Interviewer: How does an antibody grip a site that mixes hydrophobic helix faces, exposed backbone and charges of both signs? The target is a DsrE/DsrF-like family protein from Bacillota.

Target: MKVIYHIDETDRWPLVLGNVKNMNAYYKEAKENCMIEVLANSAAVEGYALSSPEHETAMKTLSEEGIRFAACGNALKGTGLTKADIFDFVTVVPAGVVELAERQAEGYAYIRP

Starting antibody Fv: VH: EVQLVESGGGLVQPGKSLKLSCEASGFTFSYYSMHWVRQAPGRGLESVAYIDKSGSTIKYADAVKGRFTVSRDNAKNLLFLQMNILKSEDTAMYYCARMSADDAYWGQGTMVTVSS VL: DIQMTQSPSSLPASLGDRVTINCQASQDLNQVLNWYQQKPGKAPKLLIYYADDLKDGVPSRFSGSGSGRDSSFTISSLESEDIGSYYCQQALEPPYTFGPGTKLEIK

Backbone model:
Amino acid sequence: MKVIYHIDETDRWPLVLGNVKNMNAYYKEAKENCMIEVLANSAAVEGYALSSPEHETAMKTLSEEGIRFAACGNALKGTGLTKADIFDFVTVVPAGVVELAERQAEGYAYIRP
Amino acid sequence: EVQLVESGGGLVQPGKSLKLSCEASGFTFSYYSMHWVRQAPGRGLESVAYIDKSGSTIKYADAVKGRFTVSRDNAKNLLFLQMNILKSEDTAMYYCARMSADDAYWGQGTMVTVSS
Amino acid sequence: DIQMTQSPSSLPASLGDRVTINCQASQDLNQVLNWYQQKPGKAPKLLIYYADDLKDGVPSRFSGSGSGRDSSFTISSLESEDIGSYYCQQALEPPYTFGPGTKLEIK
């Protein structure tokens, strides 16, 4: 199973992380592989910022379990953030919409909670 | 180490005002949303107010809307609760808290008693 | 605001018992729910976040589970230091509302 979650509003982070945690637990219990990516664009990239550490522990735990966290590079520029300003486990991609489209072309299911 | 220290509690008459303060240390205060939570004697916990890290988003419990105002001074690491038109039902221990979906730190609380 | 209920309100139990506290929310929390312990005269302490993740230093006898609107908190073998009140809290949307609490007493 391959899934890409999309978040574009900062206040949706608890819901998205809860959904990812639930899906990850489901497939681990079923003993099935599930590749999960979370892509943030727009204002939601601020949830990855060192200046917004409220979700860092939950994200880091999930990252250590194999969840990929990705930030739209254009959205980082638009919010005044650089790669040095975000958590070290976050991957920067050049354009969030391209990442979303390319993962779906590879057979990822798309979820926007 | 994270420390939150409330002050400004005391005995007040109904209809009067009181301002609570919370001094934060041991973390970068401007990075975190902050909360006021109260607990009446022998009762459960009740969220009172929420303020985001910039002060731009504020939420109140219905019981205090229009009477209480939360604010913050990020330069001084201070959180405030202005309590107006106090009622006997507002008698409680008031806690300053840093709460998120996965973490929490609480002060020791400051007691507010509203009695004639 | 998301309404939270909790049962039982009072729970007398013996040392070594398995005890369970239930929590219900007015809407699906998608596992964004916390459990707090409050010992008499002290501020609350976060034990469990995201329904079933233990905070560092929390004994493994504590556990949580949750699905949809329903969550539970379990102590597998009650110890004397576990006396206190326990609260569930939704952490999905501020204000982060609490359940009414469960007072756990050792018989």

Designer: It has to cover the nonpolar patches while giving the polar groups partners. In the starting model, the heavy chain mainly meets the target's loop from Ser51 to Glu54, and the light chain meets the helix bearing Pro14 and Lys21. Numbering runs sequentially along each chain. Every structure and binding effect here is computed, not measured.

Interviewer: The first mutant puts phenylalanine in place of heavy Tyr31, which rests on target Ser51 and Pro53, and glutamine in place of heavy Tyr32, which rests on Pro53 and Glu54. Tell me if that compromises binding.

Designer: Yes, severely, in the prediction, and no reliable pose emerges. Aromatic rings often stack well against proline, so losing one may matter, but either mutation could be responsible.

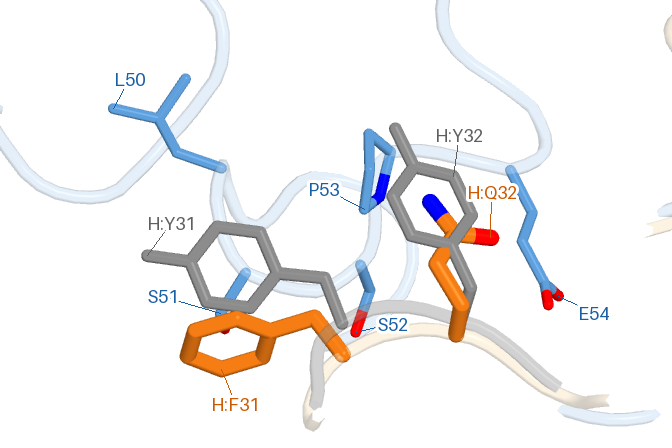
Heavy Phe31 and Gln32 laid onto the earlier pose by target Ser51 to Glu54, with old side chains gray, new ones orange and the target blue. The close-ups each come from a single predicted structure, whose polar contacts are dashed; the text goes by what most predictions agree on, which may be fewer bonds.

Interviewer: Heavy Ser33 hydrogen-bonds to target Glu54, and light Asn30 touches target Leu15. Should I prioritize tyrosine and aspartate in their respective places?

Designer: No, predicted binding falls sharply, and the placement is uncertain. Tyrosine may be too bulky for serine's spot.

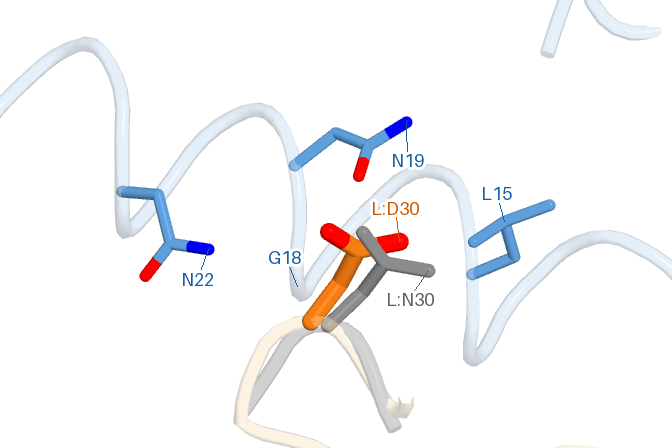
Aspartate in place of light Asn30, near target Leu15 and Asn19.

Interviewer: Should lysine in place of heavy Tyr31, with threonine in place of heavy Ser33, bind worse? Both old residues contact the target loop.

Designer: Yes, far worse by prediction, with no dependable pose. Either the missing ring or threonine's extra methyl could spoil the fit.

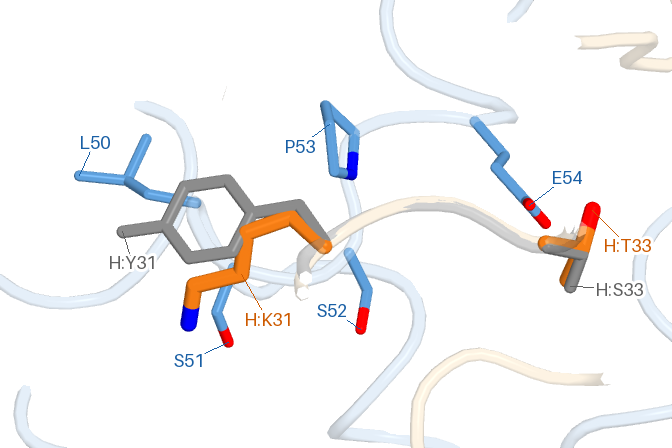
Heavy Lys31 and Thr33 laid onto the earlier pose by target Ser51 to Glu54.

Interviewer: Heavy Asp102 hydrogen-bonds to the backbone of target Ala58. Indicate whether glutamate in its place raises, lowers or preserves binding.

Designer: It raises predicted binding, giving the best design so far. Glu102 lies against target Glu54, His55 and Thr57, and hydrogen-bonds to Thr57's side chain and the backbone of Thr57 and Ala58. The extra methylene probably lets the carboxylate reach these donors. Light Asn30 also gains target Asn19, though heavy Ser33 loses its side-chain bond and light Leu92 leaves target Pro14.

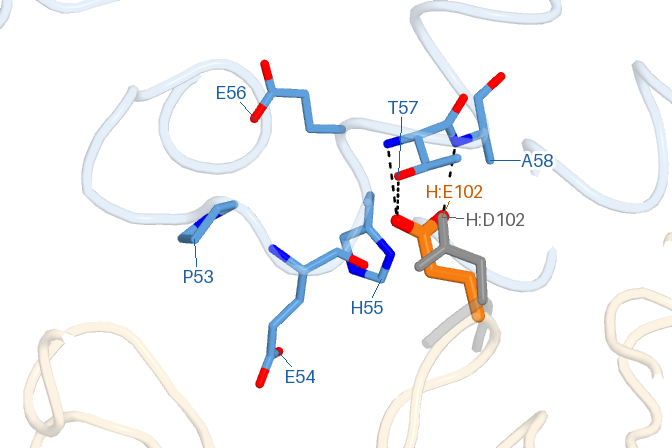
Glutamate in place of heavy Asp102, beside target Glu54 to Ala58.

Interviewer: Building on that, take glutamate in place of heavy Tyr32, against target Pro53 and Glu54, and serine in place of light Asp52, salt-bridged to target Lys21. Worth keeping?

Designer: No, computed binding declines steeply, and the pose is unresolved. Placing an acid near Glu54 and removing a partner of Lys21 are both plausible costs.

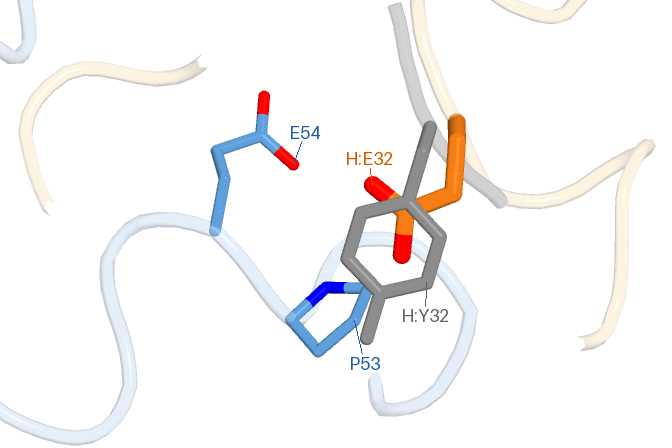
Glutamate in place of heavy Tyr32, near target Pro53 and Glu54.

Interviewer: Does arginine alone in place of heavy Tyr32, beside that same Glu54, compromise binding?

Designer: Yes, predicted binding is weaker. Arginine keeps both neighbors, and heavy Ser33 regains its bond, but no salt bridge appears. The contacts don't explain the loss; I suspect a ring suits target Pro53 better than a flexible polar chain.

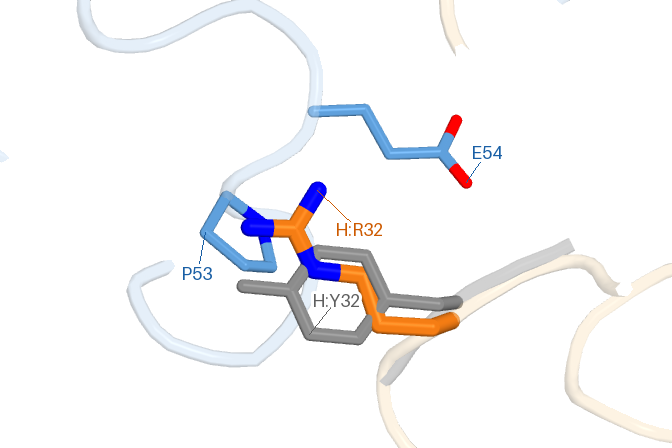
Arginine in place of heavy Tyr32, near target Pro53 and Glu54.

Interviewer: Should I prioritize asparagine in place of heavy Ser54, which has no steady contact, with methionine in place of light Gln31, which touches target Asn22?

Designer: Yes, predicted binding rises greatly, making this the best design so far. Met31 lies against target Lys21 as well as Asn22, and light Tyr50 gains a backbone hydrogen bond to Lys21. Methionine may suit lysine's hydrocarbon stem. Heavy Asn54 makes no steady contact, but could still contribute.

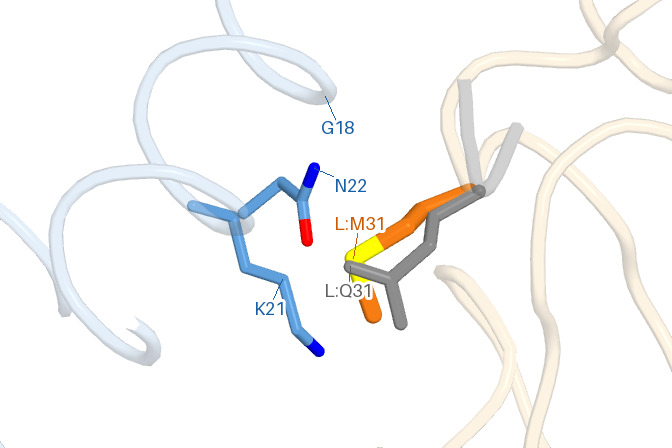
Methionine in place of light Gln31, by target Lys21 and Asn22.

Interviewer: From there, should glycine in place of light Asn30 and isoleucine in place of light Val32 bind worse? The asparagine touches target Leu15 and Asn19, the valine Pro14.

Designer: Yes, much worse in the model, which cannot place it with confidence. Glycine gives up a side chain, while isoleucine may crowd the helix.

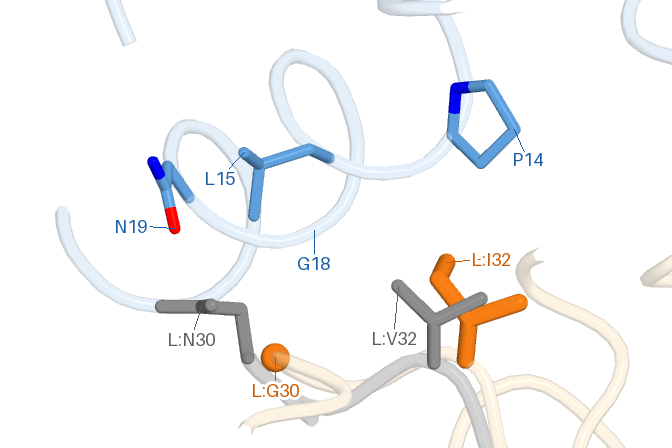
Light Gly30 and Ile32, by target Pro14, Leu15 and Asn19.

Interviewer: Heavy Ala101 has no steady contact, while light Tyr50 covers target Leu17, Gly18, Lys21 and Ala58. What do leucine and glutamate in their respective places do?

Designer: They lower predicted binding greatly, leaving no trustworthy pose. Glutamate is probably a poor cover for that largely nonpolar patch, and leucine might add crowding.

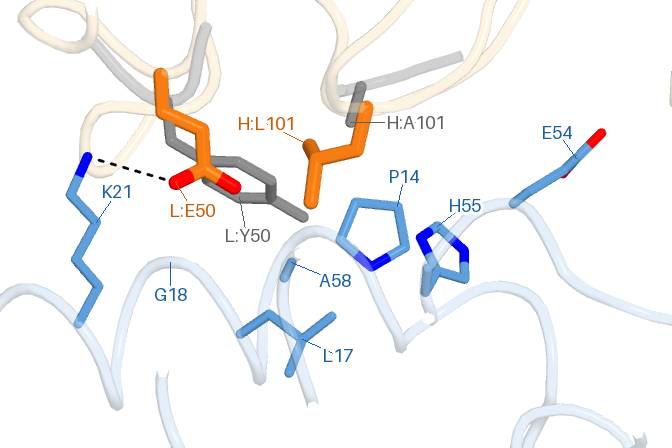
Light Glu50 and heavy Leu101, near target Pro14, Leu17, Lys21 and Ala58.

Interviewer: Would serine in place of heavy Tyr31, on target Ser51 and Pro53, be worth keeping with aspartate in place of light Asn30, on Leu15 and Asn19?

Designer: No, modelled binding drops heavily. Ser31 bonds to target Ser51's backbone but leaves Pro53, and Asp30 leaves Asn19. Heavy Lys53 loses its bond to Ser51, and heavy Ser100 stops resting on Glu54. The ring may help seat the whole loop.

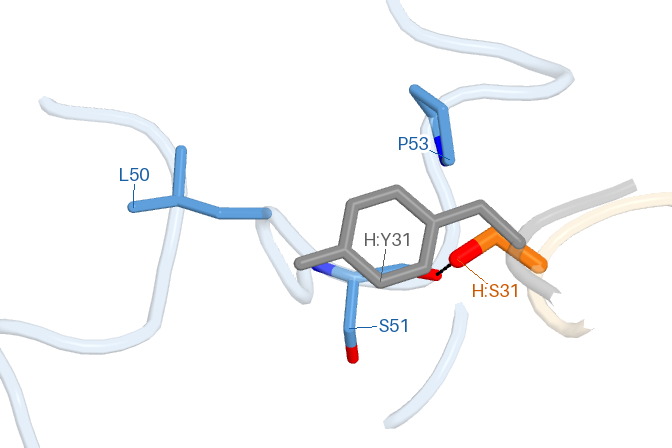
Serine in place of heavy Tyr31, by target Ser51 and Pro53.

Interviewer: Now pair that light-chain aspartate with phenylalanine in place of light Tyr49, a framework residue grazing target Lys21 and Thr57. Is binding compromised?

Designer: Yes, it is predicted to weaken. Asp30 keeps both helix contacts, but Phe49 has no steady contact, and light Tyr50 loses its bond to Lys21. The missing hydroxyl or the added charge could be responsible.

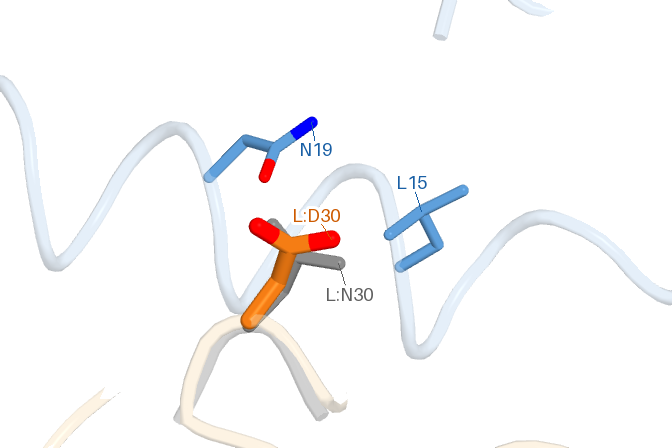
Aspartate in place of light Asn30, by target Leu15 and Asn19.

Interviewer: Should I prioritize the same phenylalanine with histidine in place of light Ala91, which brushes target Pro14?

Designer: No, expected binding falls a long way. His91 still only brushes Pro14 and Phe49 is disengaged, while heavy Glu102 pulls away from target Glu54 and His55, and light Tyr50 from Ala58. Histidine's bulk may displace its neighbors.

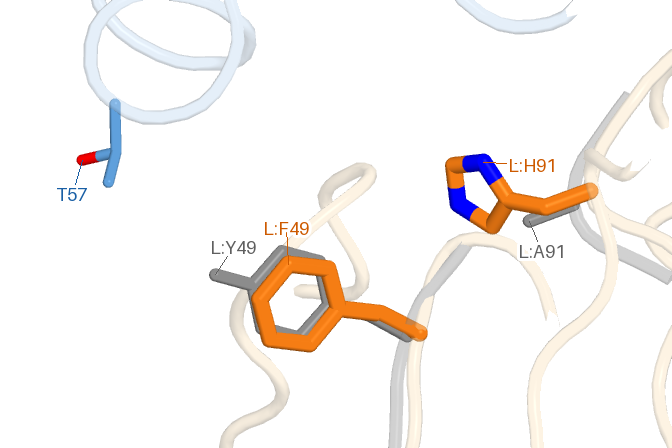
Light Phe49 and His91, with target Thr57.

Interviewer: Heavy Ser33 has its backbone bond to target Glu54, and light Leu92 rests on target Leu15. Should aspartate and methionine in their respective places bind worse?

Designer: Yes, far worse, as computed. Asp33 puts negative charge beside Glu54, and heavy Lys53 trades its bonds to target Ser51 and Ser52 for a salt bridge with Glu54. Met92 merely skims target Asp11 and Leu15. Repulsion and looser packing probably outweigh the new bridge.

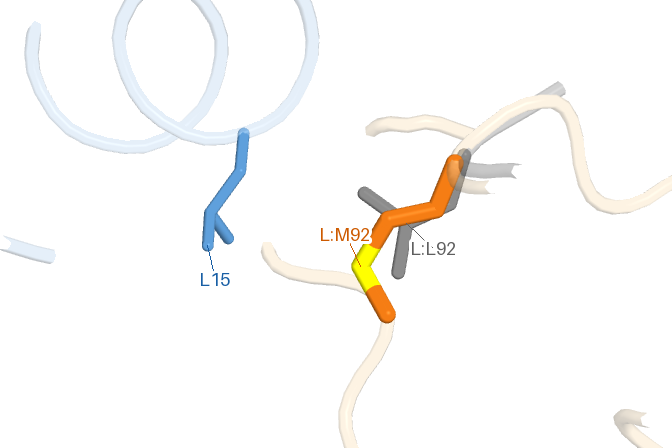
Methionine in place of light Leu92, by target Leu15.

Interviewer: Light Asp53 forms a salt bridge with target Lys21. Does glycine in its place, again with phenylalanine in place of light Tyr49, raise, lower or preserve binding?

Designer: It lowers predicted binding. Neither new residue holds a steady contact, and light Tyr50 loses its bond to Lys21. The lost bridge likely matters, though the phenylalanine may share the cost.

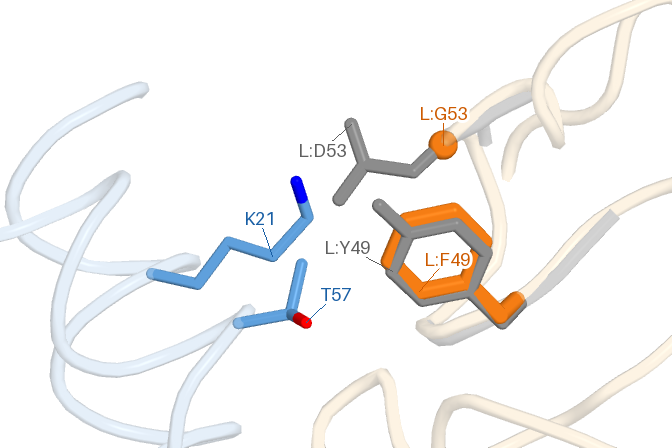
Light Phe49 and Gly53, near target Lys21 and Thr57.

Interviewer: Is tryptophan in place of that lightly engaged Tyr49 worth adopting, with glutamine in place of heavy Tyr31 on the target loop?

Designer: No, predicted binding declines sharply. Trp49 settles against target Thr57 and Ala58, but heavy Glu102 swaps its bond to Thr57's side chain for one to His55's backbone. Gln31 touches Ser51 without Pro53, and heavy Lys53 and Ser100 lose the same contacts as with serine there, again suggesting that the tyrosine seats the loop.

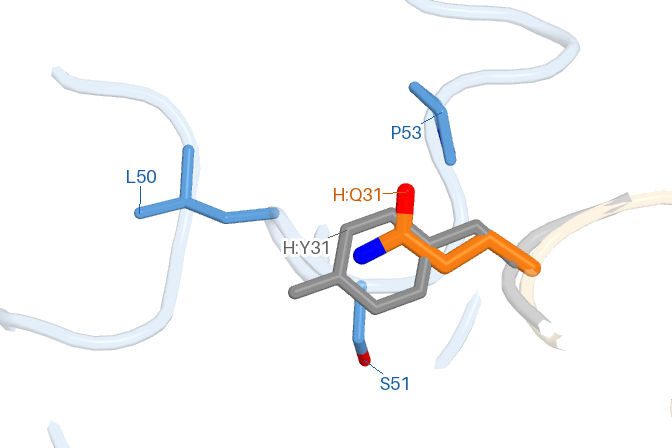
Glutamine in place of heavy Tyr31, by target Ser51 and Pro53.

Interviewer: Heavy Lys53 hydrogen-bonds to target Ser51 and Ser52. Tell me if asparagine in its place compromises binding, alongside glutamine in place of light Ala91 near target Pro14.

Designer: Yes, heavily, according to the model, and no convincing pose results. Asparagine may be too short to reach the serines, and glutamine too large for alanine's space.

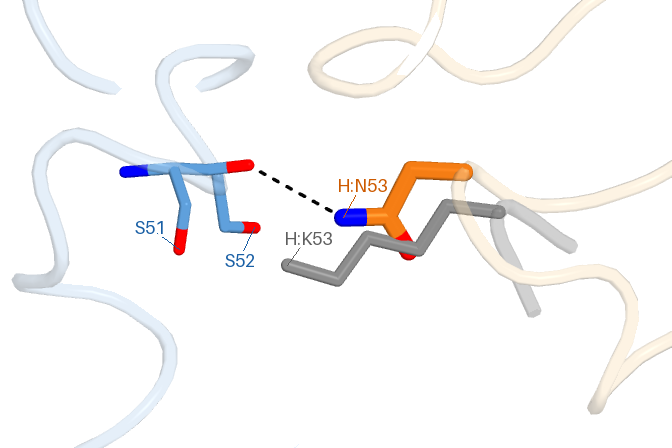
Asparagine in place of heavy Lys53, by target Ser51 and Ser52.

Interviewer: Should I prioritize glycine in place of heavy Ala104 with threonine in place of light Pro94? Neither old residue has a steady target contact.

Designer: Yes, predicted binding rises, and both are kept. Neither engages the target, but heavy Ala101 now rests on target Pro14. Added backbone freedom may let the loops settle, though the contacts cannot say which mutation helps.

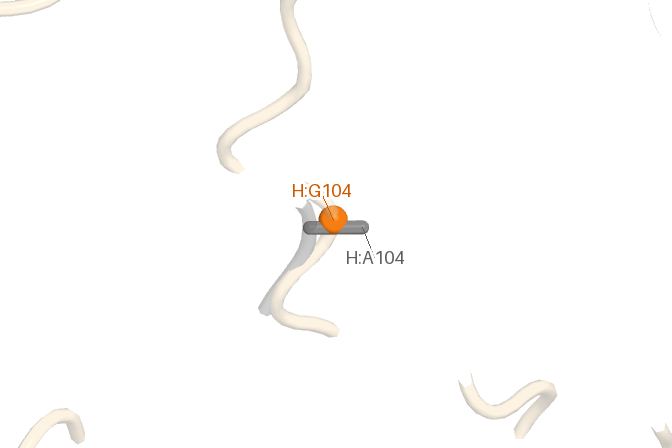
Glycine in place of heavy Ala104, with no target residue close enough to draw.

Interviewer: Which design is best overall?

Designer: That one, carrying heavy Asn54, Glu102 and Gly104 with light Met31 and Thr94. It is predicted to bind far better than the start, with a confidently modelled interface.

Its sequence: VH: EVQLVESGGGLVQPGKSLKLSCEASGFTFSYYSMHWVRQAPGRGLESVAYIDKNGSTIKYADAVKGRFTVSRDNAKNLLFLQMNILKSEDTAMYYCARMSAEDGYWGQGTMVTVSS VL: DIQMTQSPSSLPASLGDRVTINCQASQDLNMVLNWYQQKPGKAPKLLIYYADDLKDGVPSRFSGSGSGRDSSFTISSLESEDIGSYYCQQALETPYTFGPGTKLEIK

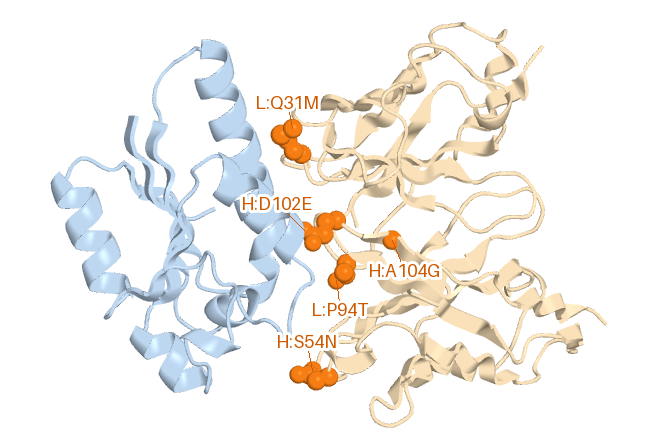
The final complex, with the target pale blue, the binder pale orange and changed side chains as orange spheres.

Interviewer: So what does this target want?

Designer: At the target loop, the predictions favor tyrosines at heavy 31 and 32 around Pro53, a small serine at heavy 33 beside Glu54, and lysine at heavy 53 reaching Ser51 and Ser52. Heavy 102 does better with glutamate's reach toward Thr57 and Ala58.

Along the helix, they favor light Tyr50 over the nonpolar patch, light Met31, Asp52 and Asp53 around target Lys21, and light Asn30, Val32 and Leu92 against Pro14 and Leu15.

They argue against replacing the interface tyrosines, placing acids at heavy 32 or 33, removing Lys21's partners or enlarging light Ala91. Most of these lessons come from paired mutations, so only those for heavy 32 and 102 have the support of a single change.